Interviewer: The target is cytochrome c556 from Rhodobacterales: MRKLTILSAAVILSGGVALAQQDPLEAAVEARQSHMELQGMMVGVLGGMARGNMEYDAETAQAAADNLAALASMSHRFYWPEGTAAGEIEDSRALPAIWENPEEFQAHVDQLDEAAAGLVQVAGDGLEAMQAGLGPVGQACGSCHEDFRQSDN

The starting nanobody, numbered sequentially along its chain, is: QVQLQESGGGLVQAGGSLRLSCTASGRYFFFQIMGWFRQAPGKDREFVAAINMFTDKTDNAGSVKGRFTISRDNAKNTVYLQMNSLKPEDTAVYYCAAGWGPGTARESDYRYWGQGTQVTVSS

Computed backbone of the complex, before any changes:
Amino acid sequence: MRKLTILSAAVILSGGVALAQQDPLEAAVEARQSHMELQGMMVGVLGGMARGNMEYDAETAQAAADNLAALASMSHRFYWPEGTAAGEIEDSRALPAIWENPEEFQAHVDQLDEAAAGLVQVAGDGLEAMQAGLGPVGQACGSCHEDFRQSDN
Amino acid sequence: QVQLQESGGGLVQAGGSLRLSCTASGRYFFFQIMGWFRQAPGKDREFVAAINMFTDKTDNAGSVKGRFTISRDNAKNTVYLQMNSLKPEDTAVYYCAAGWGPGTARESDYRYWGQGTQVTVSS
């Protein structure tokens, strides 16, 4: 037991009192990417209904909108430490502009928050109402990615 | 990671037809509007045609109205531009574009762009 303790660099694969620590910068990148995946899932459900890929269901649309709004309202305080841009952390797609223009980045975060709040008010009121509320959500996502996310090409 | 890939460009004689395709790929995405713009050498990029992905309403520039038809295939995340009665002045690089907005003709509403496909119409 003691040979598996926190005090040794000889920490072995088996569990024990010693805990392996993830690099805090890598953890922040993983956390923000997980947050974006959850938002993307909610957007995907809503977009699928809006484009006719899935049948509209008011209860499903409302639930996805509520989740998106909850996610969009969360503080980004912990997600964007310096040193986590693309090229600094292997899996990061974040452009340096996020740290160079933090007020502009925050404005895009606020834009999505506002759009999601509006969508909550209409998502369950029928397909046309949900479609109208979803447009601004798409605009907010697209503009932020254009300004602050590394292109795949 | 959203990407737009055009295909179907090429060389055609005046009076002929071509069909352009644009496929959107990526996870957890949707577009409200998708369309085509073109840029001839030495000219500004101009709107050609677009479709509202929510309502299926289409819009065409006056110069191609009656000759070009835009359509979509939801199962493949693909839009098509059927170009009939082609003229030498249709020669350009054609760009697929996608975005969000209340109308379809405003270029600034298209946030995602393909790399373009060349269409050449010879006399």

Designer: Every structure and outcome here is computed, and none comes from an experiment.

Interviewer: The first candidate is F29I+F31E+R111S. In the binder's CDR1, F29 and F31 graze target R51. In CDR3, R111 rests on target S143 and forms a salt bridge with E146.

Designer: It scores above the start and becomes the baseline. I29 and E31 make backbone hydrogen bonds to target R51, while S111 trades the salt bridge for a hydrogen bond to target G142's backbone. Smaller side chains may let the loops settle closer, though no single mutation can take the credit.

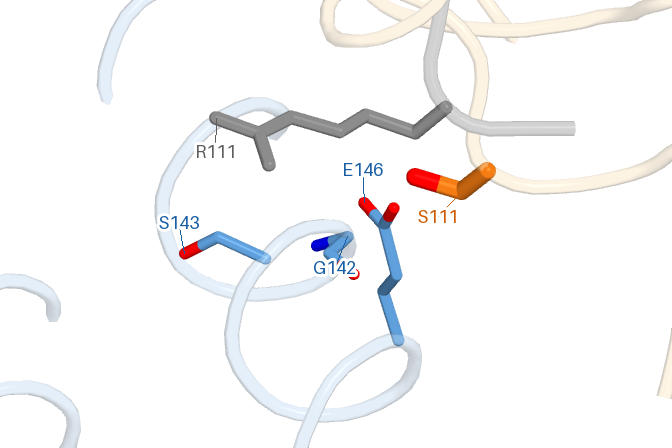
R111S near target G142, S143 and E146, with the old side chain gray, the new one orange and target residues blue. The close-ups each come from a single predicted structure, whose polar contacts are dashed; the text follows the consensus of the predictions, so the two can differ.

Interviewer: What about Y28L+W100Y? Y28, in CDR1, hydrogen-bonds to target E37 and lies against E37, G40 and M41. W100, in CDR3, covers target L134, G135, G138 and Q139.

Designer: Predicted affinity decreases sharply, and no reliable pose emerges. Glycines leave flat patches on a helix that suit broad rings, so shrinking both residues probably costs coverage.

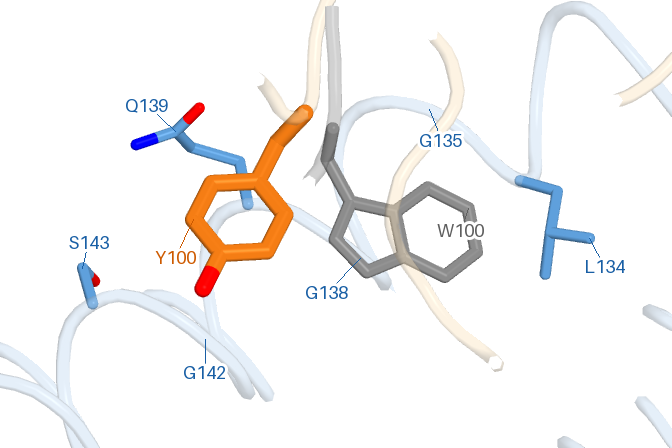
W100Y beside target L134, G135, G138 and Q139.

Interviewer: Next is Y28W+F30L+S111T. Y28 and S111 hold target E37 and G142, and CDR1's F30 touches target G44, G47, G48 and R51.

Designer: This ranks lower. W28 covers target G40, M41 and G44 but loses E37, L30 meets V43, G44 and G47, and T111 only brushes G142. The two lost hydrogen bonds may explain it.

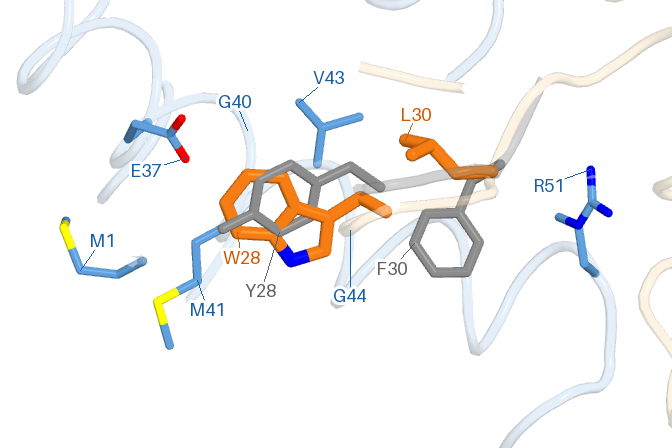
F30L and Y28W among target E37, G40, M41, V43 and G44.

Interviewer: And Y28M+E31W+F54V? Besides Y28, this alters E31, with its backbone bond to target R51, and CDR2's F54, which sits against target A50, R51 and Q131.

Designer: Predicted binding is much weaker, without a trustworthy pose. Two contacting rings disappear and a bulky one arrives, and any of these could be responsible.

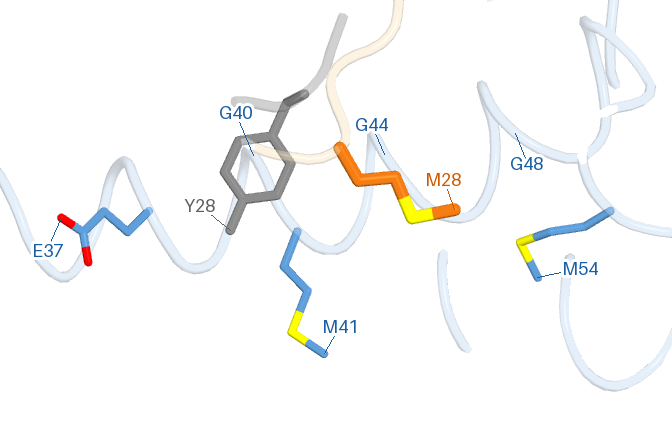
Y28M near target E37, G40 and M41.

Interviewer: Y28P+F54M+Y112F changes those same two rings, plus CDR3's Y112, which skims target H145.

Designer: It scores far below the baseline, and its placement is uncertain. Proline may distort CDR1, and flexible methionine may be a poor substitute for a flat ring.

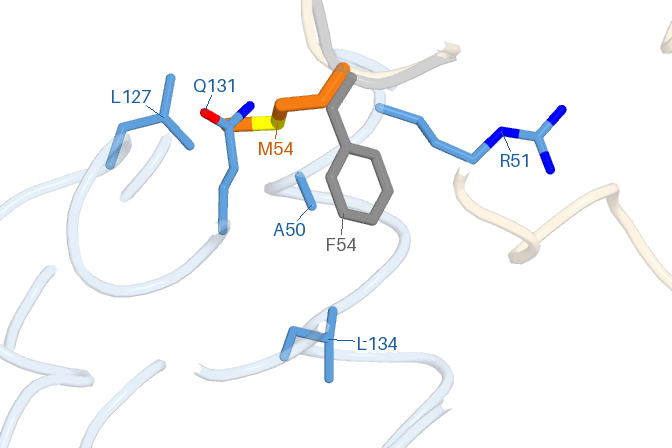
F54M overlaid on the baseline pose, near target A50, R51 and Q131.

Interviewer: How about Y28M+G101Y? Y28 reaches target E37, and CDR3's G101 makes a backbone hydrogen bond to target Q139.

Designer: The pair is expected to reduce affinity greatly, with no dependable pose. Methionine lacks tyrosine's hydroxyl, and a ring at 101 may crowd a close backbone approach.

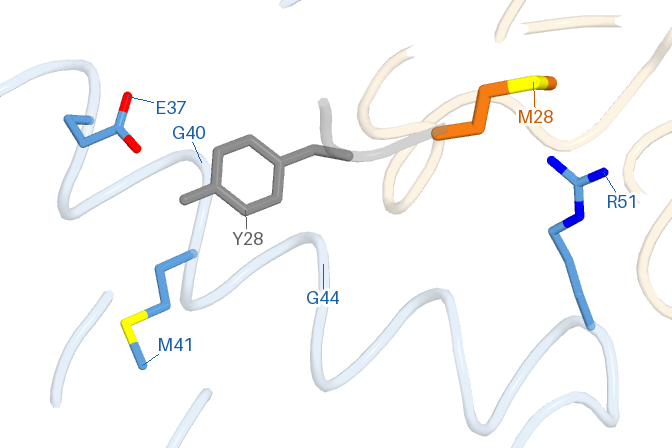
Y28M overlaid on the baseline pose, near target E37, G40 and M41.

Interviewer: Y28F+M34W removes just the hydroxyl from Y28, the partner of target E37, and enlarges CDR1's M34, which lightly touches target R51.

Designer: Predicted affinity decreases. F28 now only grazes target R51 and N53, W34 makes no stable contact, and binder R27 loses its salt bridge to target E37. The hydroxyl may help position the loop, although W34 could also cause the shift.

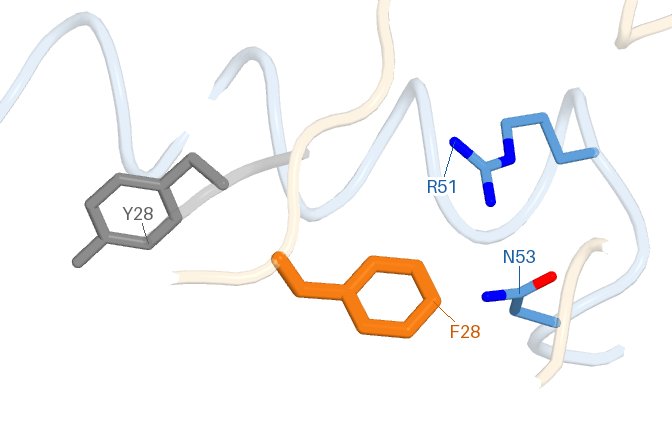
Y28F near target R51 and N53, with the old binder overlaid on the new pose.

Interviewer: Then Y28I+I29F? Y28 lies over target G40 and M41, and I29 has a backbone bond to target R51.

Designer: It ranks far lower and has no convincing pose. The start accommodates F29, so I suspect the lost tyrosine more.

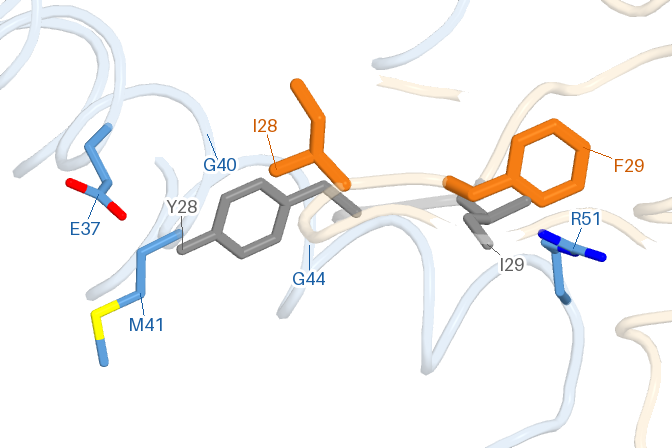
Y28I and I29F near target E37, G40, M41 and R51.

Interviewer: Y28I+F30P+F54N replaces three binder rings, which contact the target around G40, G47 and A50, respectively.

Designer: The candidate falls far below the baseline, with no clear pose. Much of the packing surface goes at once, and proline may also strain the loop.

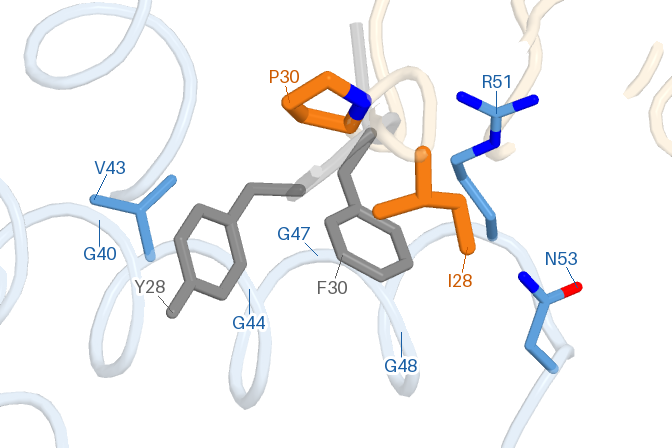
Y28I and F30P overlaid on the baseline pose, near target G40, G44, G47 and R51.

Interviewer: What happens with Q32H+M34D? These CDR1 residues have only glancing contact with target G135 and R51.

Designer: Predicted binding is far weaker, and the pose is unresolved. Such light contacts don't explain that. Position 34 usually points into a nanobody's core, where aspartate could disturb the fold.

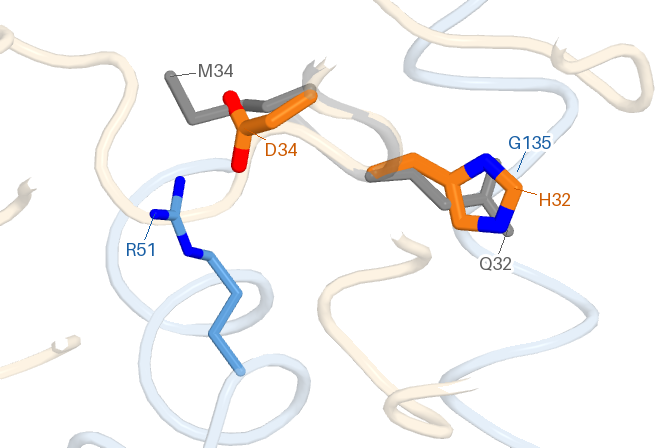
Q32H and M34D overlaid on the baseline pose, near target R51 and G135.

Interviewer: Consider F54Q+S111Q. F54 leans on target A50, R51 and Q131, and S111 bonds to target G142's backbone.

Designer: Predicted affinity drops steeply, leaving no reliable pose. Polar glutamine probably replaces the ring's packing poorly, but the change at 111 may contribute.

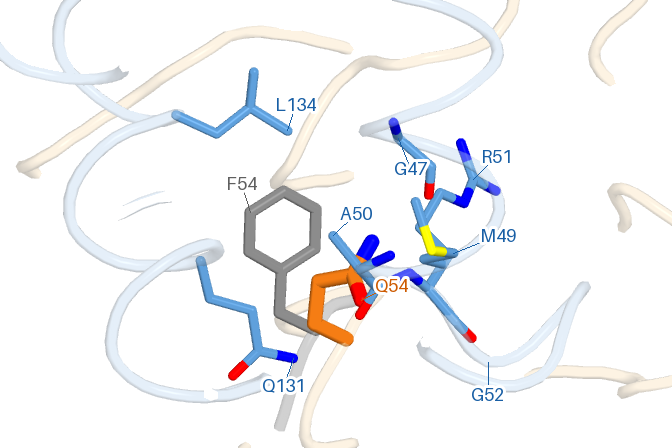
F54Q overlaid on the baseline pose, near target A50, R51 and Q131.

Interviewer: And G101R+S111R, at the two small residues bonded to target Q139 and G142?

Designer: That ranks far lower, with no credible pose. The start already has a docked R111, which makes crowding at 101 the likelier problem.

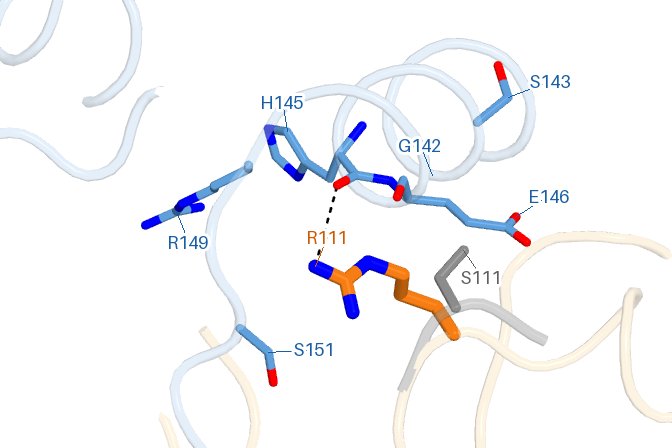
S111R near target G142, S143, E146 and R149.

Interviewer: R27N+I29D changes CDR1's R27, salt-bridged to target E37, and I29, backbone-bonded to target R51.

Designer: These mutations are expected to reduce affinity severely, and the pose is undetermined. Asparagine cannot keep the charge pairing, and aspartate may unsettle the loop at a previously hydrophobic position.

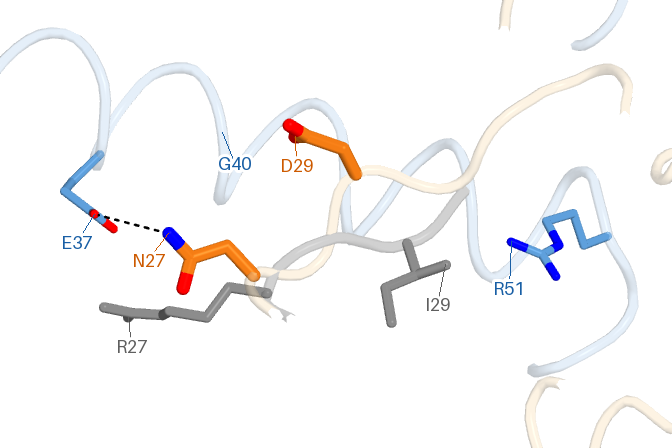
R27N and I29D near target E37, G40 and R51.

Interviewer: What of E31F+G101L? These residues make backbone bonds to target R51 and Q139, respectively.

Designer: It scores far below the baseline, without a dependable pose. F31 is present in the start, so suspicion again falls on replacing the glycine.

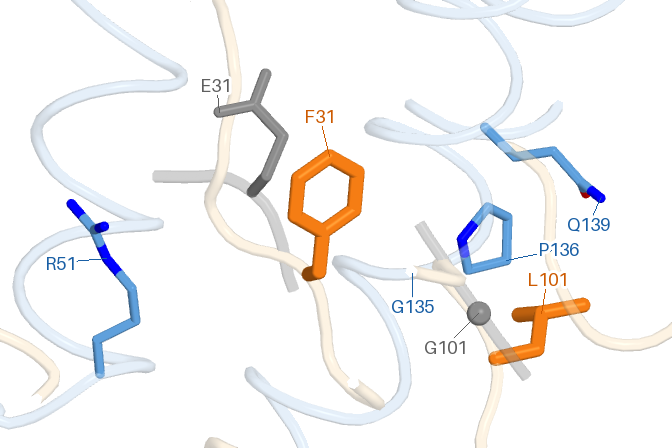
G101L and E31F near target R51, G135, P136 and Q139.

Interviewer: Now F30S+S111K. F30 spans target G44, G47, G48 and R51, and S111 bonds to target G142.

Designer: Predicted affinity increases, making this the new baseline. S30 touches target V43 and G47, K111 has no lasting contact, and hydrogen bonds from binder I29 and N74 to the target disappear. The contacts don't explain the gain, but the ring at 30 appears dispensable.

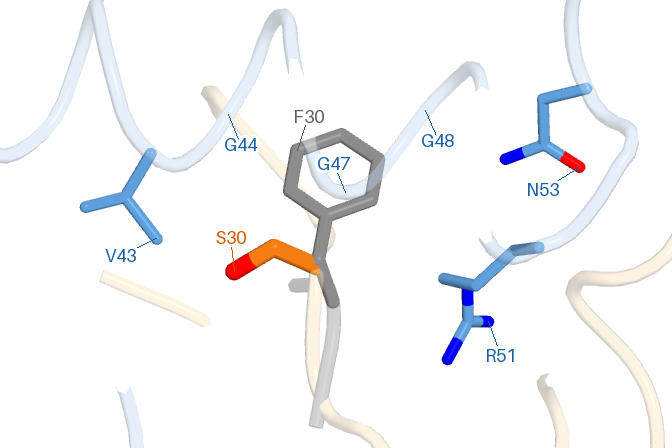
F30S near target V43, G44, G47 and R51.

Interviewer: From there, S108N+K111S? CDR3's S108 just brushes target E146, and K111 has no stable partner.

Designer: It ranks higher, so both mutations carry forward. N108 rests against target E146, S111 skims G142, and binder W100 gains a backbone hydrogen bond to target Q139. CDR3 may be seated more snugly.

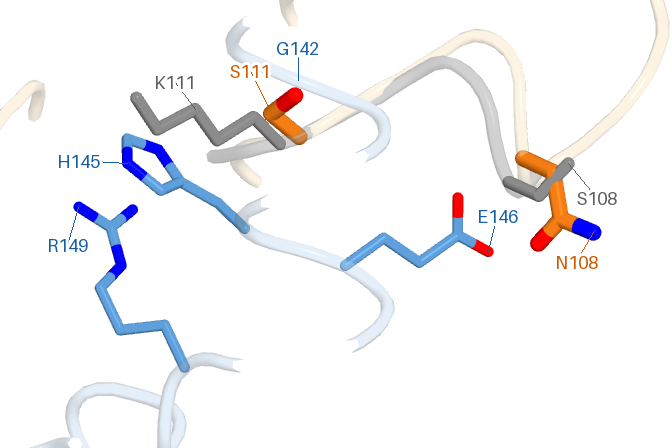
K111S and S108N near target G142, H145, E146 and R149.

Interviewer: And R27E+M53D? R27 pairs with target E37, and CDR2's M53 lies against target R51.

Designer: Predicted binding is much weaker, with no trustworthy pose. E27 would likely repel target E37, and any attraction between D53 and target R51 apparently fails to compensate.

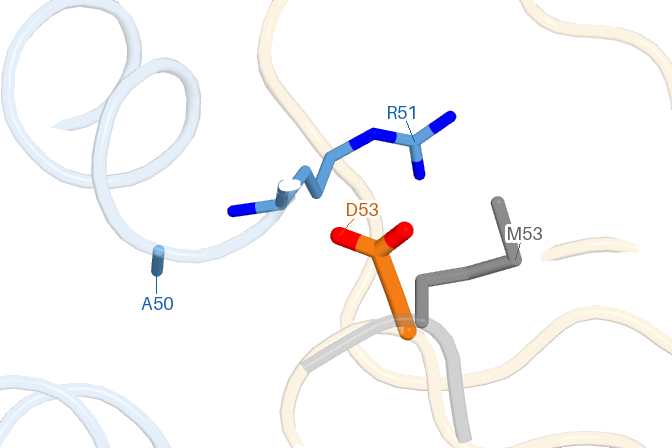
M53D overlaid on the baseline pose, near target A50 and R51.

Interviewer: Which design is best overall?

Designer: The one carrying F29I+F30S+F31E+S108N+R111S, which scores far above the start and has a confidently predicted interface: QVQLQESGGGLVQAGGSLRLSCTASGRYISEQIMGWFRQAPGKDREFVAAINMFTDKTDNAGSVKGRFTISRDNAKNTVYLQMNSLKPEDTAVYYCAAGWGPGTARENDYSYWGQGTQVTVSS

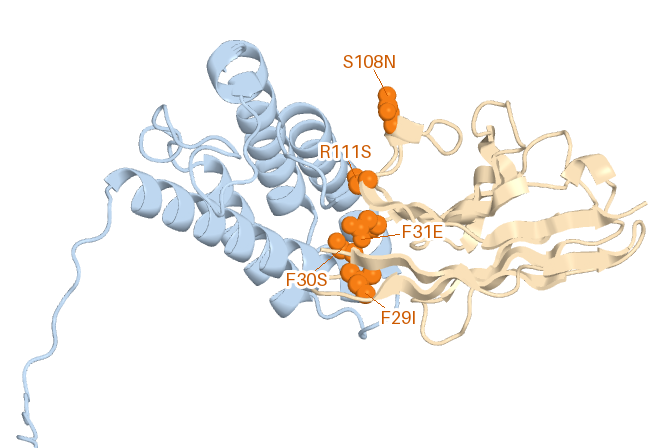
The final complex, with the target pale blue, the binder pale orange and side chains that differ from the start as orange spheres.

Interviewer: What does this target want from a binder?

Designer: The predictions favor aromatic rings against its glycine-rich helices. Binder Y28 covers target G40 and M41 while hydrogen-bonding to E37, which also pairs with positively charged binder R27. Binder F54 lies on target A50, R51, Q131 and L134, and binder W100 spans target V43, L134, G135, G138 and Q139. Target R51 is a hub, meeting binder M53 and making hydrogen bonds with E31 and framework residues R72, K76 and N77.

The best design also has small serines at 30 and 111, glycine at 101 and asparagine at 108, though lysine is tolerated at 111. The predictions argue against replacing Y28, F54 or W100, removing the positive charge at 27, adding bulk at 101 or disturbing M34. Every candidate combines mutations, so each preference remains an inference.